The starting design is a 65-residue minibinder, set against ribosome-binding factor A from an unclassified Acidobacteriota bacterium.

Target sequence: MGRTGMKKHDKTAHRIADQIRFLISMKLLRSVKDPRLGFITITHVELNADFRVATVYYTKLGDAGTREETAELLEELKGALRKEVGQHLSLRYVPELRFAYDEMLEMSYGQPSPEE

Starting design: QKYIIRIEEEYKGYKIILEIVNGNLYAYIYDDKDKLINASSSKFDEKLIEKIIKLAKAIIDRELQ

Here is the predicted structure of the unmutated complex.
Amino acid sequence: MGRTGMKKHDKTAHRIADQIRFLISMKLLRSVKDPRLGFITITHVELNADFRVATVYYTKLGDAGTREETAELLEELKGALRKEVGQHLSLRYVPELRFAYDEMLEMSYGQPSPEE
Amino acid sequence: QKYIIRIEEEYKGYKIILEIVNGNLYAYIYDDKDKLINASSSKFDEKLIEKIIKLAKAIIDRELQ
Repeated sequence: MGRTGMKKHDKTAHRIADQIRFLISMKLLRSVKDPRLGFITITHVELNADFRVATVYYTKLGDAGTREETAELLEELKGALRKEVGQHLSLRYVPELRFAYDEMLEMSYGQPSPEE
Repeated sequence: QKYIIRIEEEYKGYKIILEIVNGNLYAYIYDDKDKLINASSSKFDEKLIEKIIKLAKAIIDRELQ
């Protein structure tokens, strides 16, 4: 099994993804006024190879809003969140944001699947 | 008059800070160099405190992979 070191591009992608996670987290913190936004945590960001798409993983705690309602609210906020990323990062392209629930992280601190 | 309650826990060199201010709960994770790496907030609910700490520890564990 050969293992190559992380490419320069991959290290850059991780650094930018962490910056995006931080920026989105801080923007949501400042925008807590919407009661439909429960305790939302941005857990991880993945950039695609050409840096045009950032998949923003999140979890939700508490009973405020459903997961579906939370996803809808994040879609409503997408433009403002993307603007925040573009304003604070010097990127050739501001990536499109896609939101995905972080099922794997939730399993690590929540109850296991009933099938198991 | 502003009222602040603060809970602090250390986990694997990171700090987990929860603050309750004017009915809102704020949660912060700082790394071992005191860099803020995560922040979240919501309306205060005391039942969330333990869940937030567990979530923060899961985030820290992923950071350390």

The binder's fourth strand lies along the target strand running from Phe39 to Ile42. Its helix covers target Leu61, Leu105 and Tyr109, with salt bridges from binder Arg62 to target Asp102 and binder Glu63 to target Arg21. All the structures and binding effects here are computed predictions, not laboratory findings. Substitutions are always in the binder.

We begin with glycine in place of both Ser41 and Ser42, in the fourth strand. This variant is predicted to bind more tightly and becomes the best design so far. The serines rested on target Leu29, Val32 and Phe39, which the glycines only graze. Removing two hydroxyls from a greasy surface may let the strand settle closer.

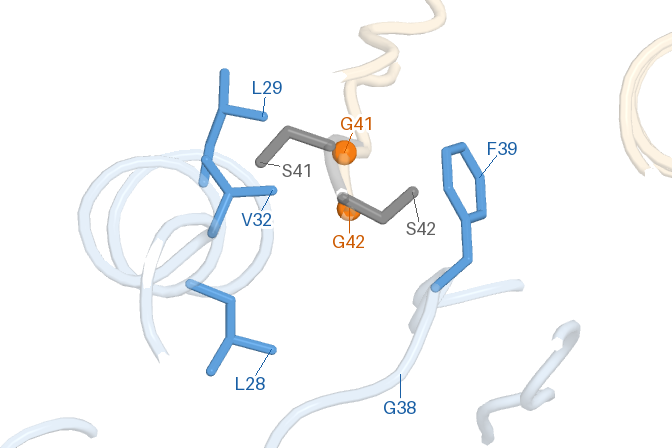
Glycines replacing Ser41 and Ser42 near target Leu29, Val32 and Phe39, with old side chains gray, new ones orange and target residues blue. These views use one predicted model apiece and draw its polar contacts as dashes; the text follows the consensus of the predictions, so the two can differ.

With leucine in place of Gly41 and serine in place of the helix's Arg62, the design scores far below that one. Leucine reaches target Leu29, but serine gives up arginine's salt bridge to target Asp102 and its contacts with His44 and Leu105. Either substitution could be responsible.

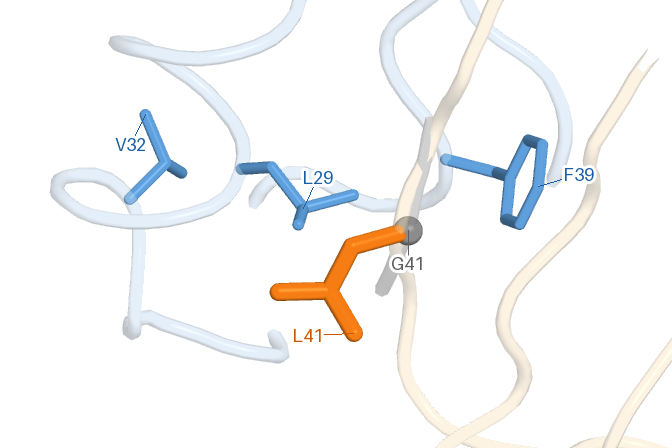
Leucine replacing Gly41, with target Leu29, Val32 and Phe39.

Glutamine in place of the loop residue Leu36, with lysine in place of Arg62, is predicted to bind more weakly. Glutamine still lies against target Phe22. Lysine keeps the charge but holds only target His44, suggesting that the salt bridge needs arginine's reach and broad tip.

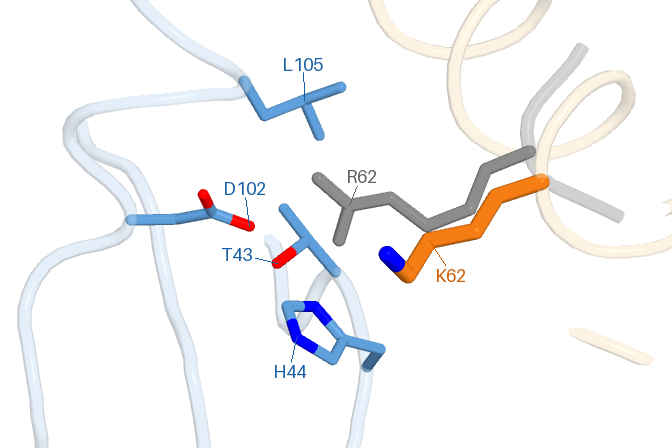
Lysine replacing Arg62, with target His44, Asp102 and Leu105.

Next come three helix substitutions: histidine in place of Leu48, methionine in place of Leu55 and glutamine in place of Arg62. The variant scores below the best design so far. Histidine keeps the old contacts with target Leu61 and Gly62, methionine trades target Leu105 for Phe39, and neutral glutamine cannot form the salt bridge.

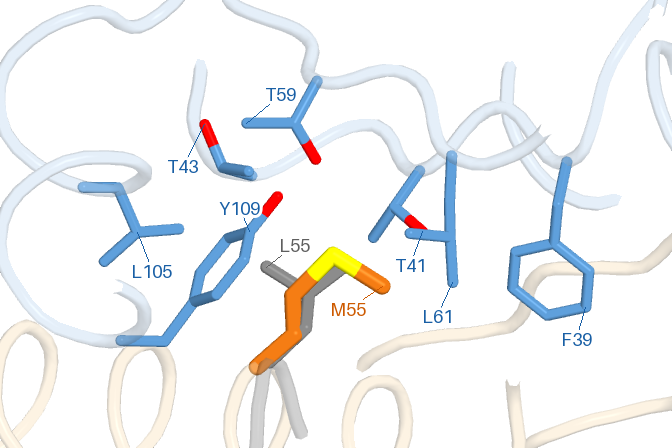
Methionine replacing Leu55, with target Phe39, Thr41, Leu105 and Tyr109.

Tryptophan in place of Tyr28, alanine in place of Ile37 and serine in place of Arg62 give weaker predicted binding. On the strands, tryptophan gains target Leu29 and alanine's backbone hydrogen-bonds to target Arg21. These gains apparently cannot make up for losing the arginine.

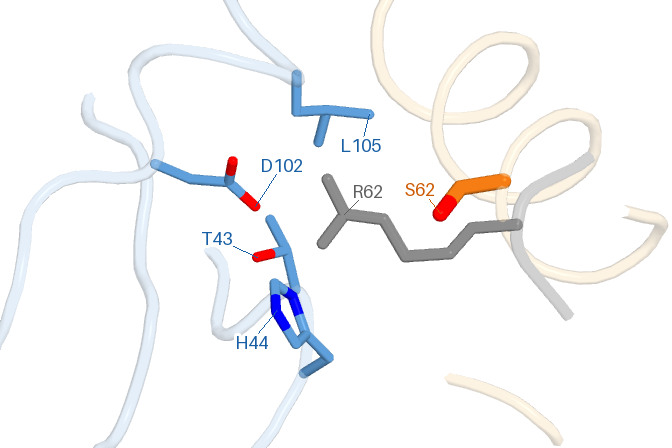
Serine replacing Arg62, with target His44, Asp102 and Leu105.

On the helix, valine in place of Lys51 and tryptophan in place of Ala58 score below the best design so far. Valine adds target Tyr109 to the Leu61 contact. Tryptophan meets target Leu105 as alanine did, but binder Arg62 comes off that residue, perhaps crowded by the ring.

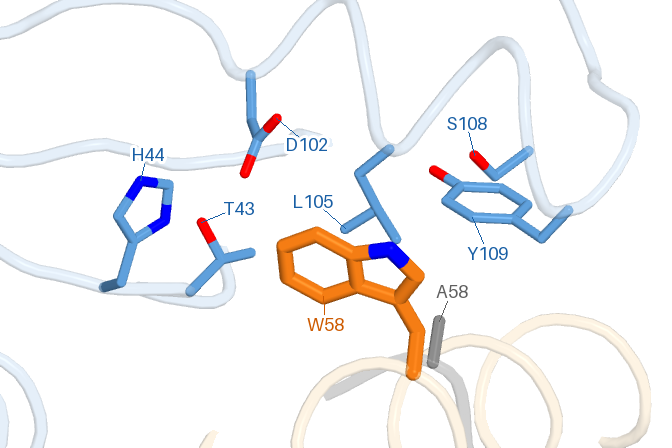
Tryptophan replacing Ala58, with target Leu105, Ser108 and Tyr109.

A variant with leucine in place of Tyr28 and aspartate in place of Glu63 is predicted to bind more weakly. Leucine loses tyrosine's faint contact with target Leu29. Aspartate, one carbon shorter than glutamate, no longer makes the salt bridge to target Arg21.

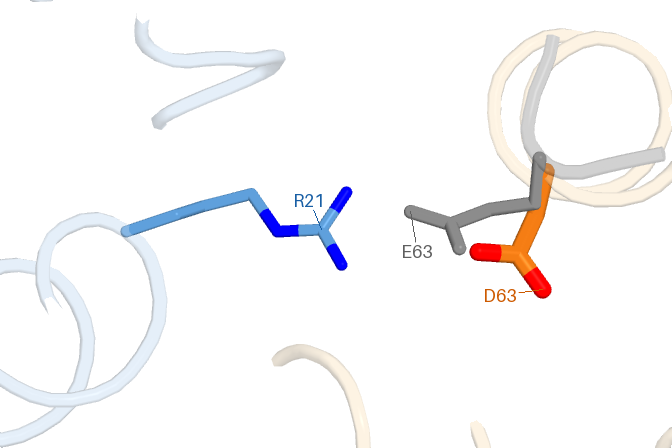
Aspartate replacing Glu63, with target Arg21.

Now take aspartate in place of Asn22, valine in place of Ala39 and leucine in place of Lys43. This variant scores above the best design so far, and all three are carried forward. Only valine, on the fourth strand, touches the target steadily, lying against Leu29 where alanine fell short. The backbones of binder Gly41 and Ile37 also gain hydrogen bonds to target Ile40 and Arg21, so the strand may be better seated.

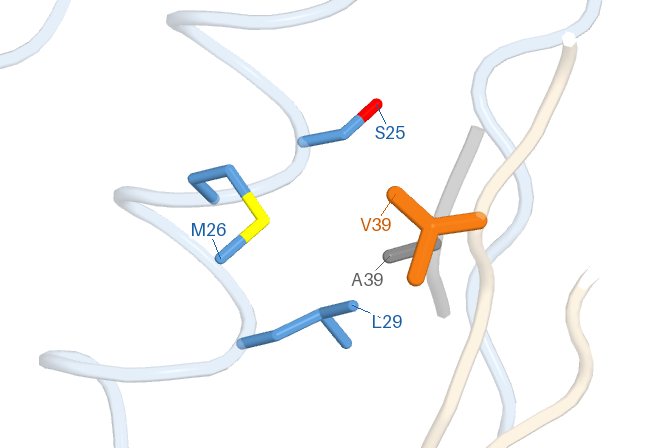
Valine replacing Ala39, with target Ser25, Met26 and Leu29.

Alanine in place of Leu25, isoleucine in place of Val39 and threonine in place of Gly41, all on strands, weaken predicted binding. Alanine still touches target Phe39, while isoleucine shifts from target Leu29 to Phe22 and Met26. Threonine takes up Leu29 and keeps the backbone bond, so the contacts offer no clear cause.

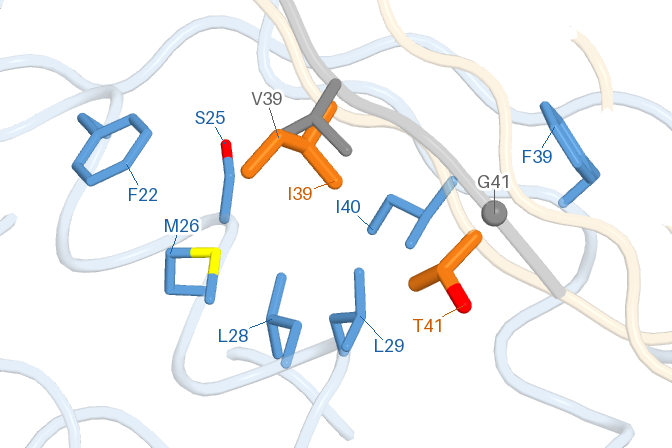
Threonine replacing Gly41 and isoleucine replacing Val39, with target Phe22, Met26 and Leu29.

With isoleucine in place of Leu25, serine in place of Gly41 and glutamine in place of Lys51, the design scores below the best design so far. Isoleucine keeps target Phe39, serine meets Leu29 and glutamine meets Leu61. The binder's helix, however, loses contacts from Leu48 and Ile59. Perhaps a side chain at position 41 nudges the binder out of place.

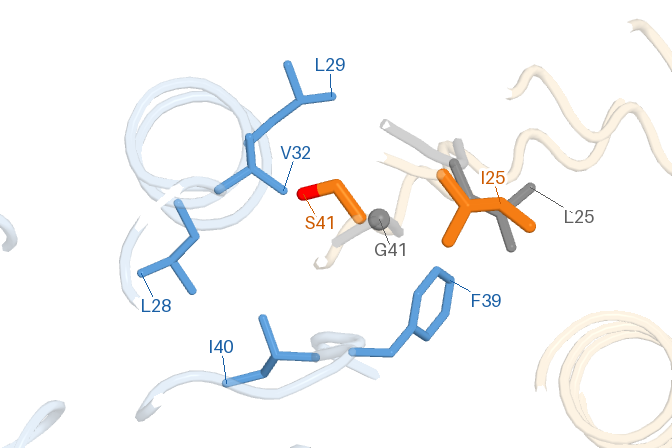
Serine replacing Gly41 and isoleucine replacing Leu25, with target Leu29, Phe39 and Ile40.

Lysine in place of Ile5, histidine in place of Tyr11 and alanine in place of Asn24 are predicted to bind more tightly, giving a new best design so far. The first two sit on the first strand, with no lasting target contact. Alanine, on the third, settles against target Val32, which asparagine did not. Binder Tyr26 joins it, and binder Asp22 and Leu43 engage target Lys33. A small nonpolar residue plausibly lets this loop approach, though no variant isolates it.

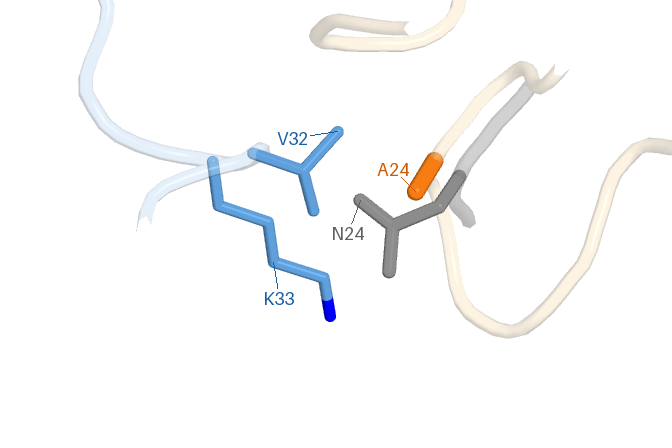
Alanine replacing Asn24, with target Val32 and Lys33.

Glycine in place of Asp34 and proline in place of Glu50 leave predicted binding about the same, and are not kept. Neither the loop position nor the helix position holds on to the target, before or after.

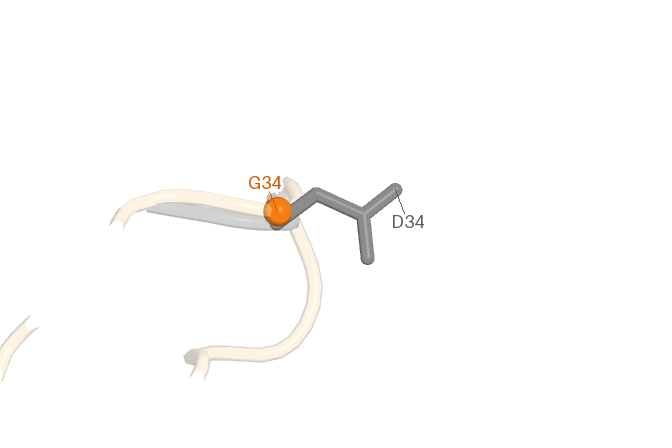
Glycine replacing Asp34, with no target residue near enough to draw.

Tyrosine in place of Leu25, isoleucine in place of Ala58 and histidine in place of Arg62 score far below the best design so far. Tyrosine stays on target Phe39, but isoleucine trades target Leu105 for Ser108, and histidine loses both Asp102 and Leu105. The end of the helix seems to have lost its anchor.

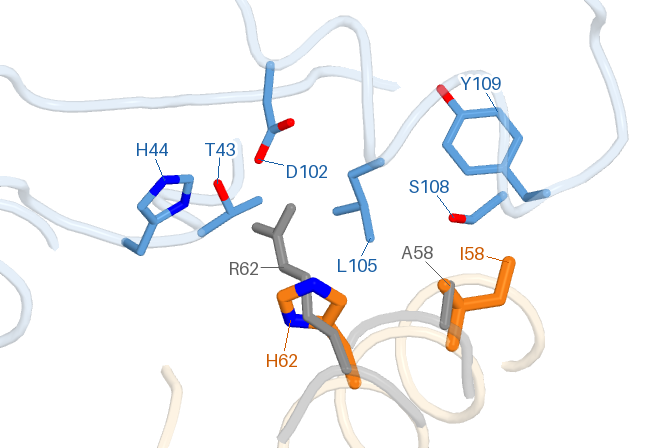
Isoleucine replacing Ala58 and histidine replacing Arg62, with target Asp102, Leu105, Ser108 and Tyr109.

Consider asparagine in place of both Asp22 and Ala24, with serine in place of Gly41. This variant is predicted to bind far more weakly. Serine meets target Leu29, but neither asparagine keeps its predecessor's contact, and binder Tyr26 and Leu43 also let go of target Val32 and Lys33. That supports a role for the grip on this loop.

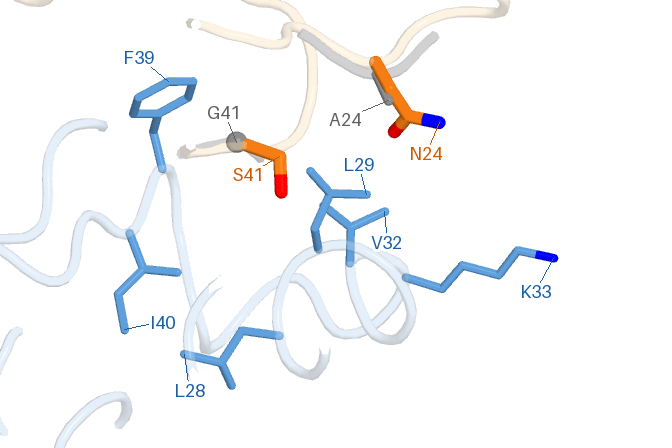
Serine replacing Gly41 and asparagine replacing Ala24, with target Leu29, Val32 and Lys33.

Arginine in place of Tyr26 and isoleucine in place of Leu55 score below the best design so far. Arginine moves from target Val32 to Leu29, and binder Ala24 loses Val32 too. Isoleucine, branched nearer the backbone than leucine, exchanges target Thr41 and Leu105 for Leu61.

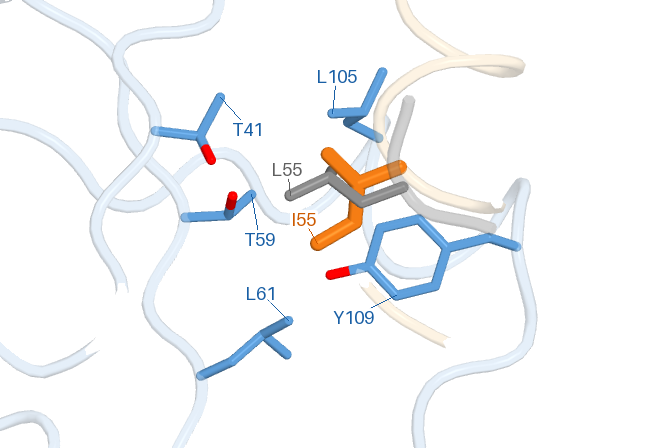
Isoleucine replacing Leu55, with target Thr41, Leu61, Leu105 and Tyr109.

Predicted binding is weaker with serine in place of Ala27, glutamate in place of Leu48 and isoleucine in place of Leu55. Serine, like alanine, just brushes target Phe39. Glutamate hydrogen-bonds to the backbone of target Gly62 but brings its charge near target Asp63, a likely repulsion. Isoleucine loses target Tyr109, and binder Asn38 loses its bond to target Ile42.

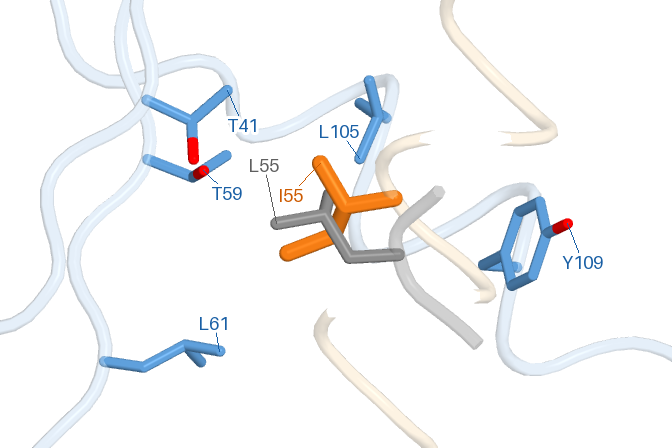
Isoleucine replacing Leu55, with target Thr41, Thr59, Leu61 and Tyr109.

Isoleucine in place of Leu25, methionine in place of Leu43 and asparagine in place of Asp61 score about level with the best design so far, which stays. Isoleucine keeps target Phe39, and methionine reproduces leucine's contacts with target Val32, Lys33 and Pro35. Binder position 61 remains off the interface.

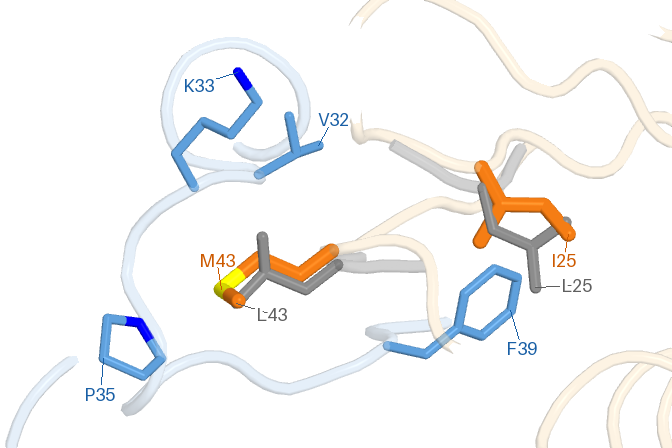
Methionine replacing Leu43 and isoleucine replacing Leu25, with target Lys33, Pro35 and Phe39.

A variant with isoleucine in place of Ala27, valine in place of Ser40 and tyrosine in place of Ile52 is predicted to bind far more weakly. The new isoleucine presses on target Phe39, valine loses target Thr41, and tyrosine leaves Phe39 for Leu61. The backbone bonds from binder Ile37 and Gly41 disappear, suggesting that the extra bulk pries the strand away.

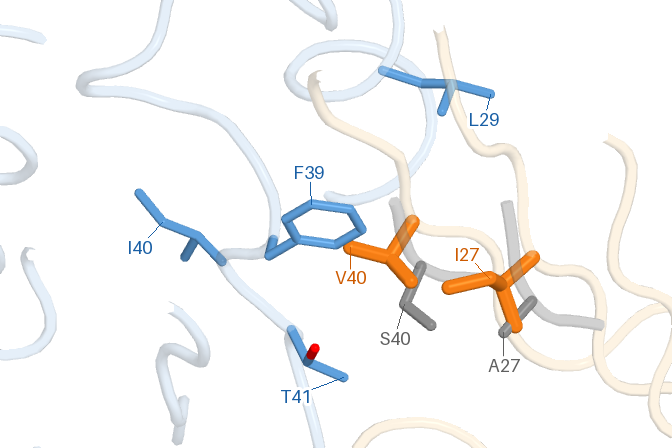
Valine replacing Ser40 and isoleucine replacing Ala27, with target Phe39, Ile40 and Thr41.

Leucine in place of Ala24, phenylalanine in place of Leu55 and glycine in place of Ala58 score far below the best design so far. The larger residues add contacts, leucine with target Lys33 and phenylalanine with target Thr59 and Leu61. But glycine, which also tends to destabilize helices, gives up target Leu105 and Tyr109, and binder Asp22 loses its bond to Lys33.

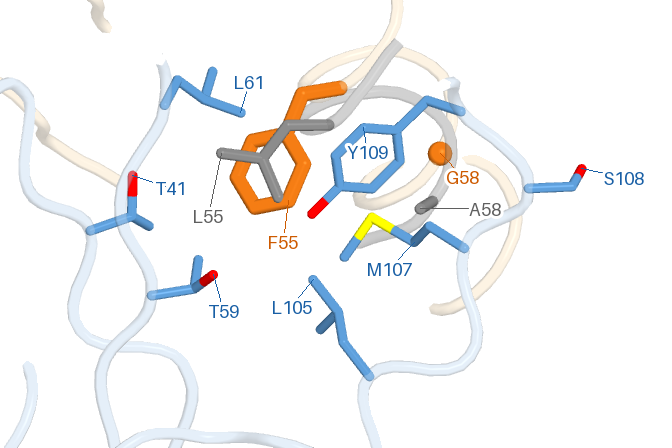
Phenylalanine replacing Leu55 and glycine replacing Ala58, with target Thr59, Leu61, Leu105 and Tyr109.

The best design overall carries Lys5, His11, Asp22, Ala24, Val39, Gly41, Gly42 and Leu43. It is predicted to bind far more tightly than the starting design, with a confidently modelled interface.

Final design: QKYIKRIEEEHKGYKIILEIVDGALYAYIYDDKDKLINVSGGLFDEKLIEKIIKLAKAIIDRELQ

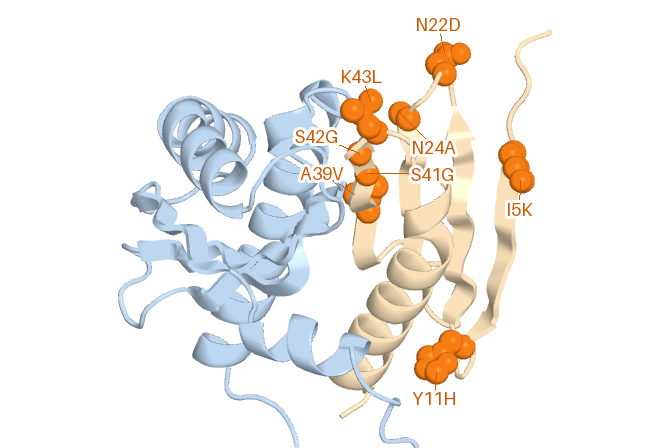
The final complex, target pale blue and binder pale orange, with side chains that differ from the start as orange spheres.

So what does this target want? Substitutions came in groups, so each preference is an inference. The predictions favor a close-lying strand, with hydrogen bonds from binder Ile37, Asn38 and Gly41 to target Arg21, Ile42 and Ile40. That strand does best with valine at 39 against target Leu29, a small serine at 40 and glycines at 41 and 42.

At the target's Val32 and Lys33, the predictions favor binder Asp22, Ala24 and Tyr26, with leucine or methionine at 43. Target Phe39 suits leucine or isoleucine at binder position 25 and isoleucine at 52. Along the helix, they favor Leu48 on target Leu61, Leu55 and a small Ala58 on target Leu105 and Tyr109, and Arg62 paired with target Asp102.

They disfavor replacing that arginine, even with lysine, restoring a side chain at binder position 41, adding bulk around target Phe39, or placing negative charge near target Asp63. Extra contacts alone often fail to improve predicted binding.